The target is LSM5, a eukaryotic Sm-like protein that forms part of ring-shaped complexes involved in RNA processing.

Target sequence: MANNPSQLLPSELIDRCIGSKIWVIMKGDKELVGILKGFDVYVNMVLEDVTEYEITAEGRRVTKLDQILLNGNNIAILVPGGSPEDGE

The site combines a largely hydrophobic strand surface (Trp23, Ile25, Glu31, Ile55, Ala76, Ile77, Val79, Pro80) with three loop stretches: Lys27 to Asp29, Thr56 to Glu58, and Gly82 to Glu85 in the acidic tail. The binder is a nanobody of 119 residues, with binding loops CDR1, CDR2 and CDR3.

Starting design: QVQLVESGGGLVQAGGSLRLSCGASGTNFIIIRMGWYRQASGKQRELVASINLVGSELYADSVKGRFTISRDNAKNTVYLQMNSLKPEDTAVYYCKARVIREGRGYSYWGQGTQVTVSS

The predicted pose of the binder on its target:
Amino acid sequence: MANNPSQLLPSELIDRCIGSKIWVIMKGDKELVGILKGFDVYVNMVLEDVTEYEITAEGRRVTKLDQILLNGNNIAILVPGGSPEDGE
Amino acid sequence: QVQLVESGGGLVQAGGSLRLSCGASGTNFIIIRMGWYRQASGKQRELVASINLVGSELYADSVKGRFTISRDNAKNTVYLQMNSLKPEDTAVYYCKARVIREGRGYSYWGQGTQVTVSS
């Protein structure tokens, strides 16, 4: 099947993020921002210098993590180069 | 810009019910979470309930079993059904929406609606 020149494959989008910040919105109550180091065919991802934001009943919790393996099944939206700015 | 319009507050006797609504309008945004916060006089604003883009619900312990949050995705509207109301539920209730717009996260607040529960 020939490539359409205007088509952007999902893996091409994610490949462009390697070495850069990516904002990950999870299916649960968490969001992550970290540097994408790599991913596999299942979109499991290695992230470094991660900031985790969790919404809890007692408020927003911020946690720093050095390196994680993120399961692709838990991802709802990926935002290349995006930022979880809180404009409260 | 995103605008939030709240309705449904008022005065009610203890044991009664109210239903709050909050509609989000505007362009070029994706809502990732909507919810309700409340602020009683002299107190800090606290989370009451929220619902995310996949329907996962979060409740403050003080309202579990009495309040129910729901969402109408077609209308970008969230509802808070408040049953078995207590005087301690008296507060200004604020709608909050967390959105993605132009690759960034933003939070928007409604103007608030007063809920007063008399004993």

Residues are numbered sequentially along each chain, not by an antibody scheme. Every structure and binding outcome here is a computer prediction, not a measurement. Each round changes the working design, the best so far, and is compared with it.

## Round 1: Positions 32 and 105

What happens when we change isoleucine 32 to threonine and glycine 105 to asparagine? Ile32, in CDR1, rests against the target's Ile25, while Gly105, in CDR3, makes a backbone hydrogen bond with the target's Ser83.

Computed binding goes down, so neither change stays. Thr32 only grazes Ile25, and Asn105 trades Ser83 for the target's Trp23, Pro84, Asp86 and Gly87. The binder's Ile100 also loses the target's Ile25 and Ile77. Lost hydrophobic contact may be the cost, though we cannot blame either change alone.

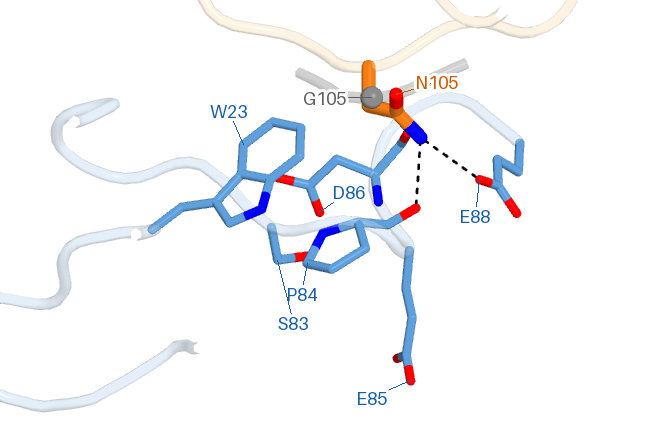
Glycine 105 to asparagine near the target's Trp23, Ser83, Pro84 and Asp86, with the old side chain gray, the new one orange and target residues blue. Dashes in these pictures mark polar contacts in a single prediction; the discussion ignores those that don't recur across predictions.

## Round 2: Position 105

Suppose we change only glycine 105 to tyrosine. What does a ring do where the backbone bonds to the target's Ser83?

Computed binding drops sharply, and we keep glycine. No reliable bound arrangement emerges, so there are no contacts to read. Close backbone pairing may leave little room for a side chain.

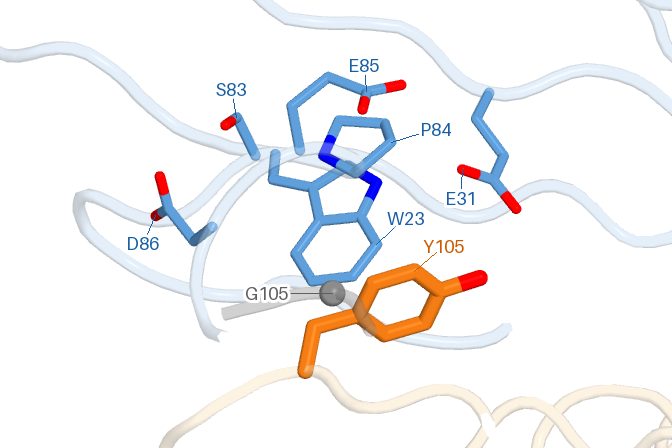
Glycine 105 to tyrosine, with the target's Trp23, Ser83, Pro84 and Asp86.

## Round 3: Position 104

Next door in CDR3, Arg104 brushes the target's Trp23, Ser83 and Glu85. What follows from changing arginine 104 to serine?

Computed binding holds about level, and arginine remains. Serine still skims Trp23 and Ser83, suggesting that the long, charged side chain contributes little.

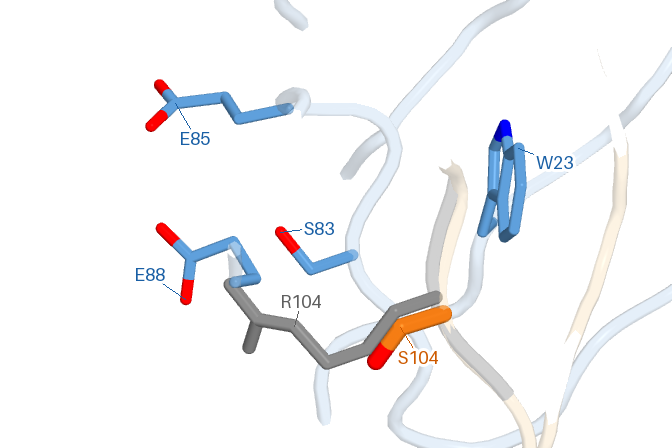
Arginine 104 to serine beside the target's Trp23, Ser83 and Glu85.

## Round 4: Position 107

Ser107, also in CDR3, hydrogen-bonds to the target's Asp86. How does the design respond if we change serine 107 to glycine?

There is no real shift in computed binding, so serine stays. Glycine makes no lasting contact, while the binder's Ile32 picks up the target's Trp23. The lost bond may be worth little, since water competes for exposed polar groups.

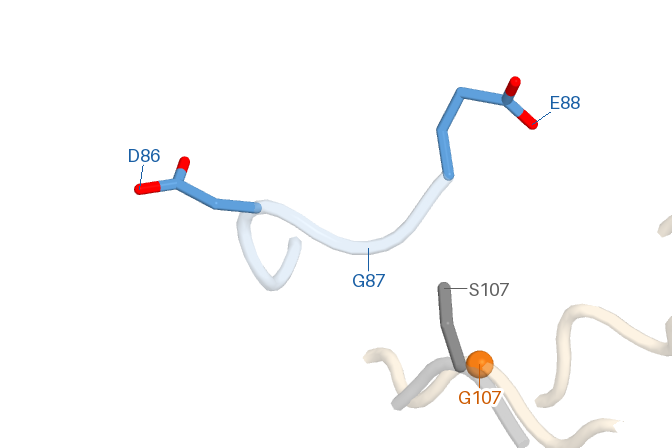
Serine 107 to glycine near the target's Asp86, Gly87 and Glu88.

## Round 5: Positions 53 and 103

Leu53, in CDR2, lies against the target's Ala76 and Ile77, and Gly103, in CDR3, pairs its backbone with the target's Ser83. What do you expect from leucine 53 to isoleucine together with glycine 103 to arginine?

Computed binding goes up, and both changes enter the working design. Ile53 touches its partners only lightly. Arg103 keeps the Ser83 bond, leans on the target's Val79 and hydrogen-bonds to the backbone of its Pro80. That added reach could explain the gain, but neither change is tested alone.

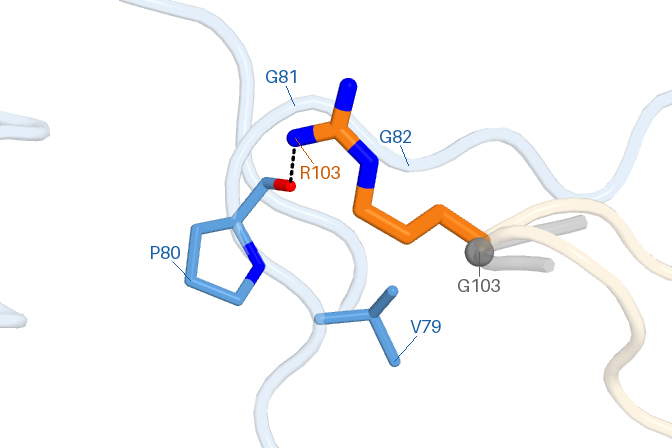
Glycine 103 to arginine alongside the target's Val79, Pro80, Gly81 and Gly82.

## Round 6: Positions 33 and 104

What if we change arginine 33 to glutamate and arginine 104 to proline? Arg33, in CDR1, forms a salt bridge with the target's Asp29 and lies against its Ile55. Arg104 just reaches the target's Trp23 and Ser83.

The pair sends computed binding far down and is discarded. The complex can no longer be modelled with confidence. Glutamate could repel Asp29, and proline could distort CDR3 between two residues that bond to Ser83; either might suffice.

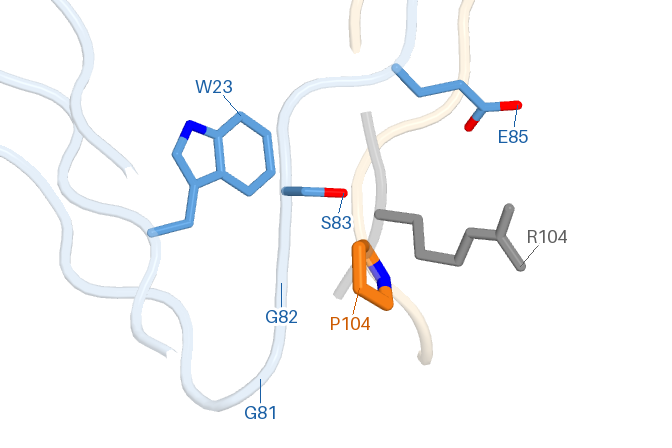
Arginine 104 to proline, with the target's Trp23, Gly82, Ser83 and Glu85.

## Round 7: Position 32

Ile32 sits against the target's Ile25. How does its isomer compare when we change isoleucine 32 to leucine?

Down goes computed binding, and isoleucine keeps its place. Leucine retains Ile25 and adds the target's Trp23, so the contacts do not explain the decline. Perhaps the position of the side chain's branch matters.

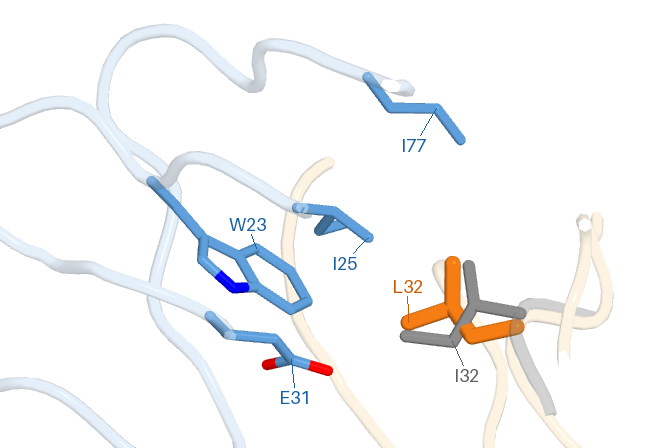
Isoleucine 32 to leucine near the target's Trp23, Ile25 and Ile77.

## Round 8: Position 58

In CDR2, Leu58 nestles against the target's Ile55 and Thr56. What does a larger hydrophobic group do here, with leucine 58 to tryptophan?

Computed binding falls, so leucine stays. Tryptophan meets the target's Ala57 instead, and the binder's Arg33 moves its salt bridge from the target's Asp29 to Glu31. The ring probably cannot fit where leucine sits and unsettles its neighbors.

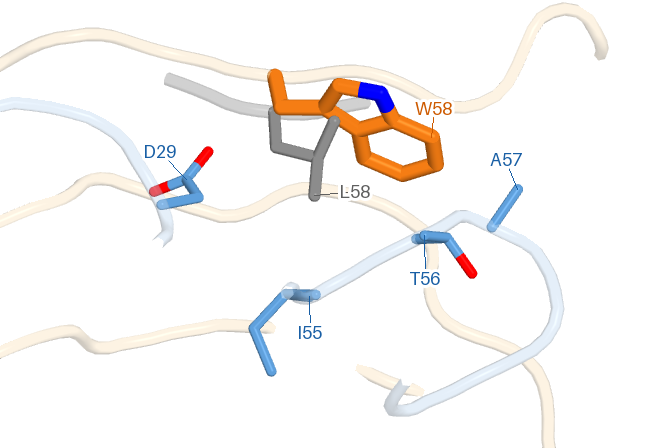
Leucine 58 to tryptophan beside the target's Ile55, Thr56 and Ala57.

## Round 9: Position 105

Return to Gly105 and its backbone bond with the target's Ser83. How does glycine 105 to histidine fare?

Computed binding plunges, and the change is dropped. The prediction finds no dependable placement for the nanobody. All three replacements seen here accompany a decline, suggesting a need for glycine's small size or backbone flexibility.

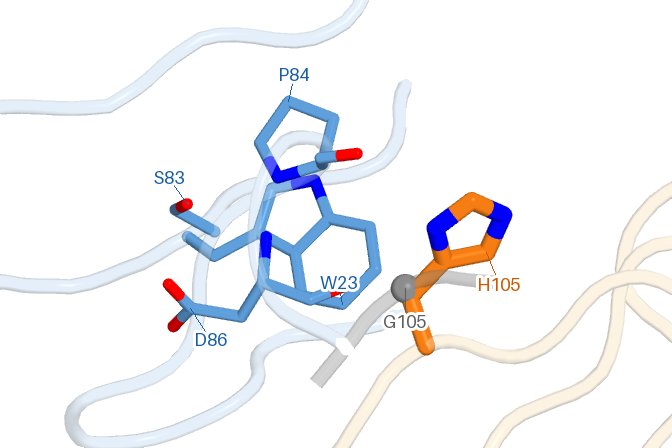
Glycine 105 to histidine, with the target's Trp23, Ser83, Pro84 and Asp86.

## Round 10: Positions 33 and 59

Consider arginine 33 to glycine with tyrosine 59 to lysine. Arg33 engages the target's Asp29 and Ile55, while Tyr59, in CDR2, grazes its Ala57. Where does this pair take us?

It takes computed binding down, and neither change is kept. Gly33 has no consistent partner, whereas Lys59 grazes Ala57 as tyrosine does. Losing arginine's contacts is the likelier cause, though the pairing leaves that unproven.

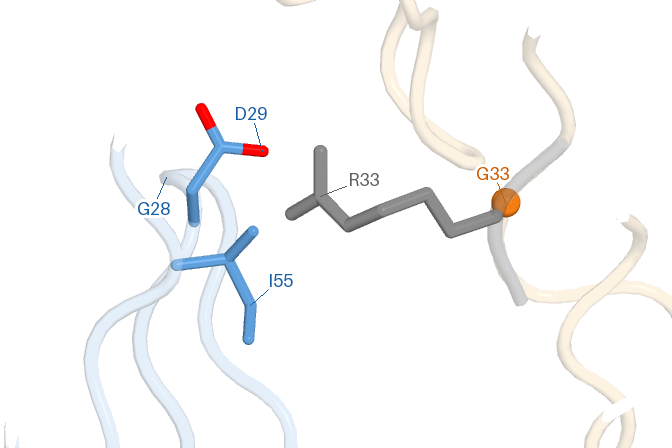
Arginine 33 to glycine opposite the target's Gly28, Asp29 and Ile55.

## Round 11: Position 56

Ser56, in CDR2, makes faint contact with the target's Lys27 and Asp29, one positive and one negative. What comes of changing serine 56 to lysine?

Computed binding rises, and Lys56 joins the working design. It lies along the target's Gly28 and forms a salt bridge with Asp29, probably because it has the length and charge that serine lacks. Elsewhere, the binder's Ile53 settles against the target's Ile77, and the binder's Arg98 gains a salt bridge with the target's Asp86.

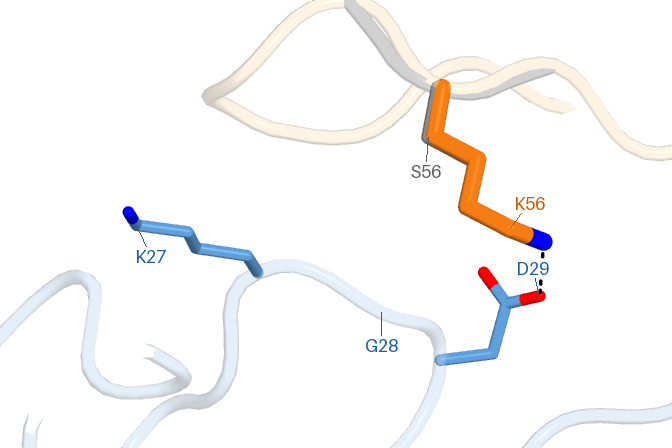
Serine 56 to lysine next to the target's Lys27, Gly28 and Asp29.

## Round 12: Positions 52 and 107

Asn52, in CDR2, hydrogen-bonds to the backbone of the target's Lys27 and Gly28, and Ser107 bonds to the target's Asp86. What about asparagine 52 to threonine plus serine 107 to tyrosine?

Computed binding declines, leaving the working design as it is. Thr52 holds only Lys27, Tyr107 rests on Asp86 without hydrogen bonds, and the binder's Lys56 loses its salt bridge. Since position 107 tolerates glycine, suspicion falls on threonine, but tyrosine's bulk could also matter.

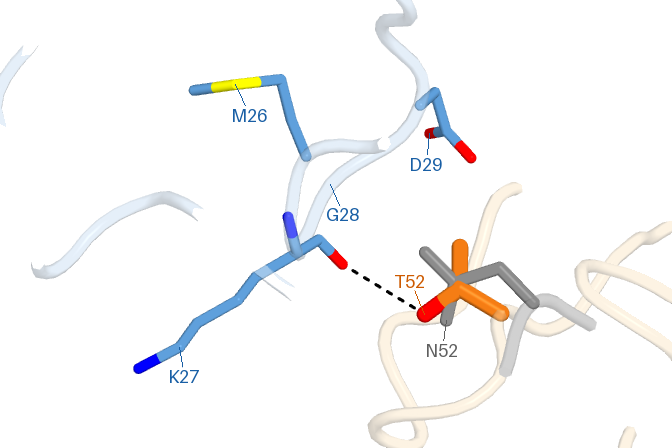
Asparagine 52 to threonine by the target's Lys27, Gly28 and Asp29.

## Round 13: Position 58

Back at Leu58, which contacts the target's Ile55 and Thr56, what does leucine 58 to tyrosine bring?

The result is lower computed binding, and we retain leucine. Tyrosine merely brushes the target's Ala57. The binder's Leu47 loses its own contact with Ala57, and Lys56 no longer bridges to the target's Asp29. Again, a ring seems to disturb the surrounding fit.

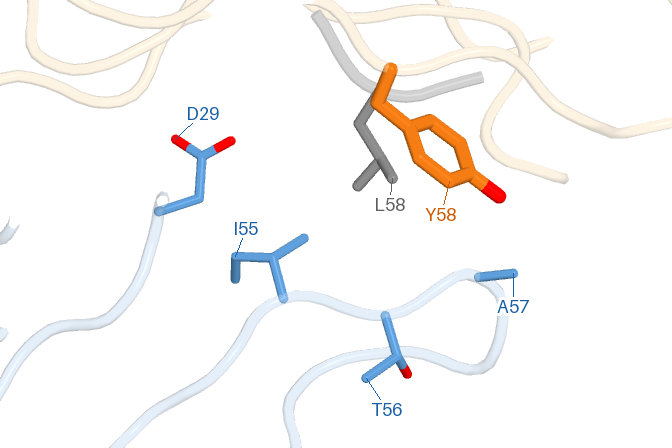
Leucine 58 to tyrosine near the target's Asp29, Ile55, Thr56 and Ala57.

## Round 14: Position 59

Tyr59 has only a glancing contact with the target's Ala57. What is the effect of removing its hydroxyl, by changing tyrosine 59 to phenylalanine?

Computed binding is essentially unchanged, and tyrosine carries on. Phenylalanine makes the same light contact, so the hydroxyl appears unimportant to the interface.

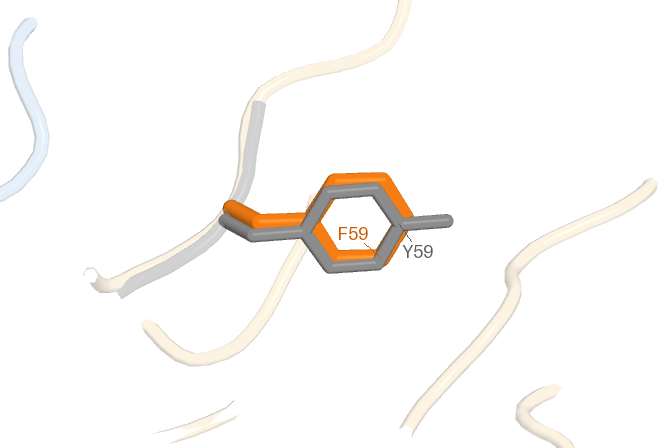
Tyrosine 59 to phenylalanine, with no target residue close enough to be drawn.

## Round 15: Position 33

How does arginine 33 to histidine behave, given that arginine bridges to the target's Asp29 and lies against its Ile55?

Computed binding goes down, so arginine stays. Histidine, shorter and mostly uncharged, loses the salt bridge and scarcely reaches Ile55. This isolated change supports what the paired ones suggest: the position favors a long, positive side chain.

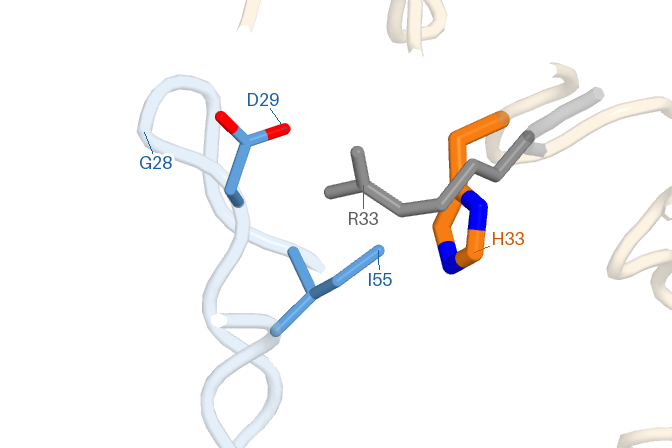
Arginine 33 to histidine facing the target's Gly28, Asp29 and Ile55.

## Round 16: Position 58

Now take leucine 58 to phenylalanine. How does a purely hydrocarbon ring compare with leucine against the target's Ile55 and Thr56?

This lowers computed binding too, and is set aside. Phenylalanine shifts to the target's Ala57, and the binder's Leu47 contact and Lys56 salt bridge both disappear. All three aromatic replacements give up Ile55 and Thr56, pointing to shape more than polarity.

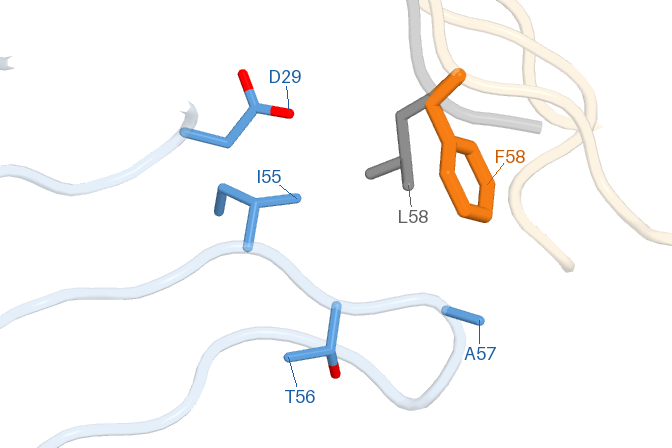
Leucine 58 to phenylalanine beside the target's Ile55, Thr56 and Ala57.

## Round 17: Position 59

What happens with tyrosine 59 to valine, which removes the whole ring that skims the target's Ala57?

Computed binding stays about where it is, and we keep tyrosine. Valine has no regular contact with the target, so this position seems to lie outside the working part of the interface.

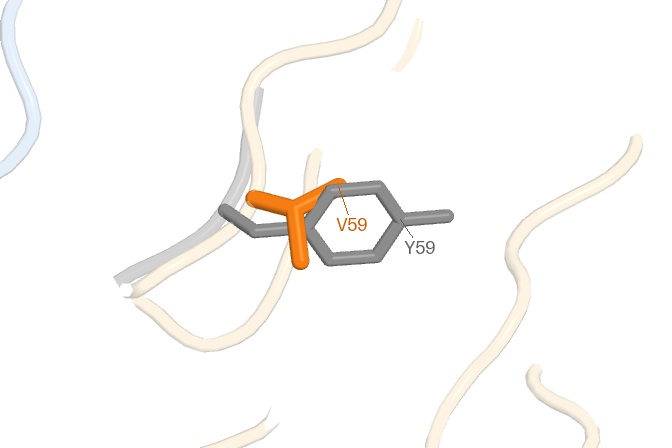
Tyrosine 59 to valine, with no target residue near enough to appear.

## Round 18: Position 98

Arg98, in CDR3, forms salt bridges with the target's Glu31 and Asp86. What would you predict for arginine 98 to tyrosine?

Computed binding goes up, and the change is adopted. Both bridges vanish, but Tyr98 lies against the target's Glu85 and hydrogen-bonds to its backbone. The binder's Ser107 also switches from Asp86 to Glu85. A close fit to the tail may be worth more than charge pairs, which pay a price for shedding water.

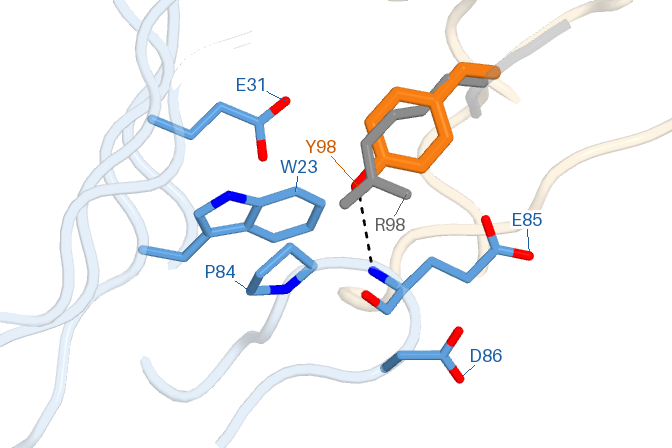
Arginine 98 to tyrosine among the target's Trp23, Glu31, Glu85 and Asp86.

## What the target asks of a binder

The best design overall carries Ile53, Lys56, Tyr98 and Arg103. Its computed binding is far above the starting design's, and its interface is predicted with confidence.

Final design: QVQLVESGGGLVQAGGSLRLSCGASGTNFIIIRMGWYRQASGKQRELVASINIVGKELYADSVKGRFTISRDNAKNTVYLQMNSLKPEDTAVYYCKAYVIRERRGYSYWGQGTQVTVSS

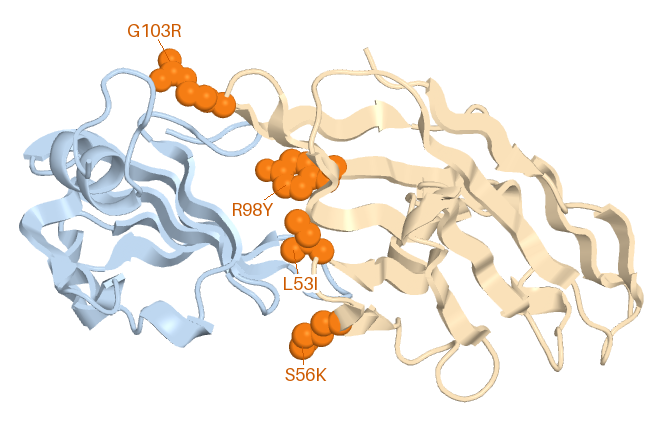
The whole final complex, with the target pale blue, the binder pale orange and side chains that differ from the start as orange spheres.

So what do the predictions favor? Over the target's Trp23, Ile25 and Ile77, they favor branched hydrophobic side chains: the binder's Ile32, together with Ile53 and Ile100, whose separate contributions are untested. Against the target's Ile55 and Thr56, they prefer leucine at binder position 58. The target's Asp29 suits long, positive partners at binder positions 33 and 56, with Asn52 holding the neighboring target backbone.

Along the target's tail, the favored binder keeps Gly105 paired with Ser83, extends Arg103 to Val79 and sets Tyr98 against Glu85, so an acidic surface does not call for positive charge everywhere. Binder position 59 tolerates variety, as does 104 with serine and 107 with glycine. The predictions argue against rings at 58 or 105, leucine at 32, and giving up arginine at 33.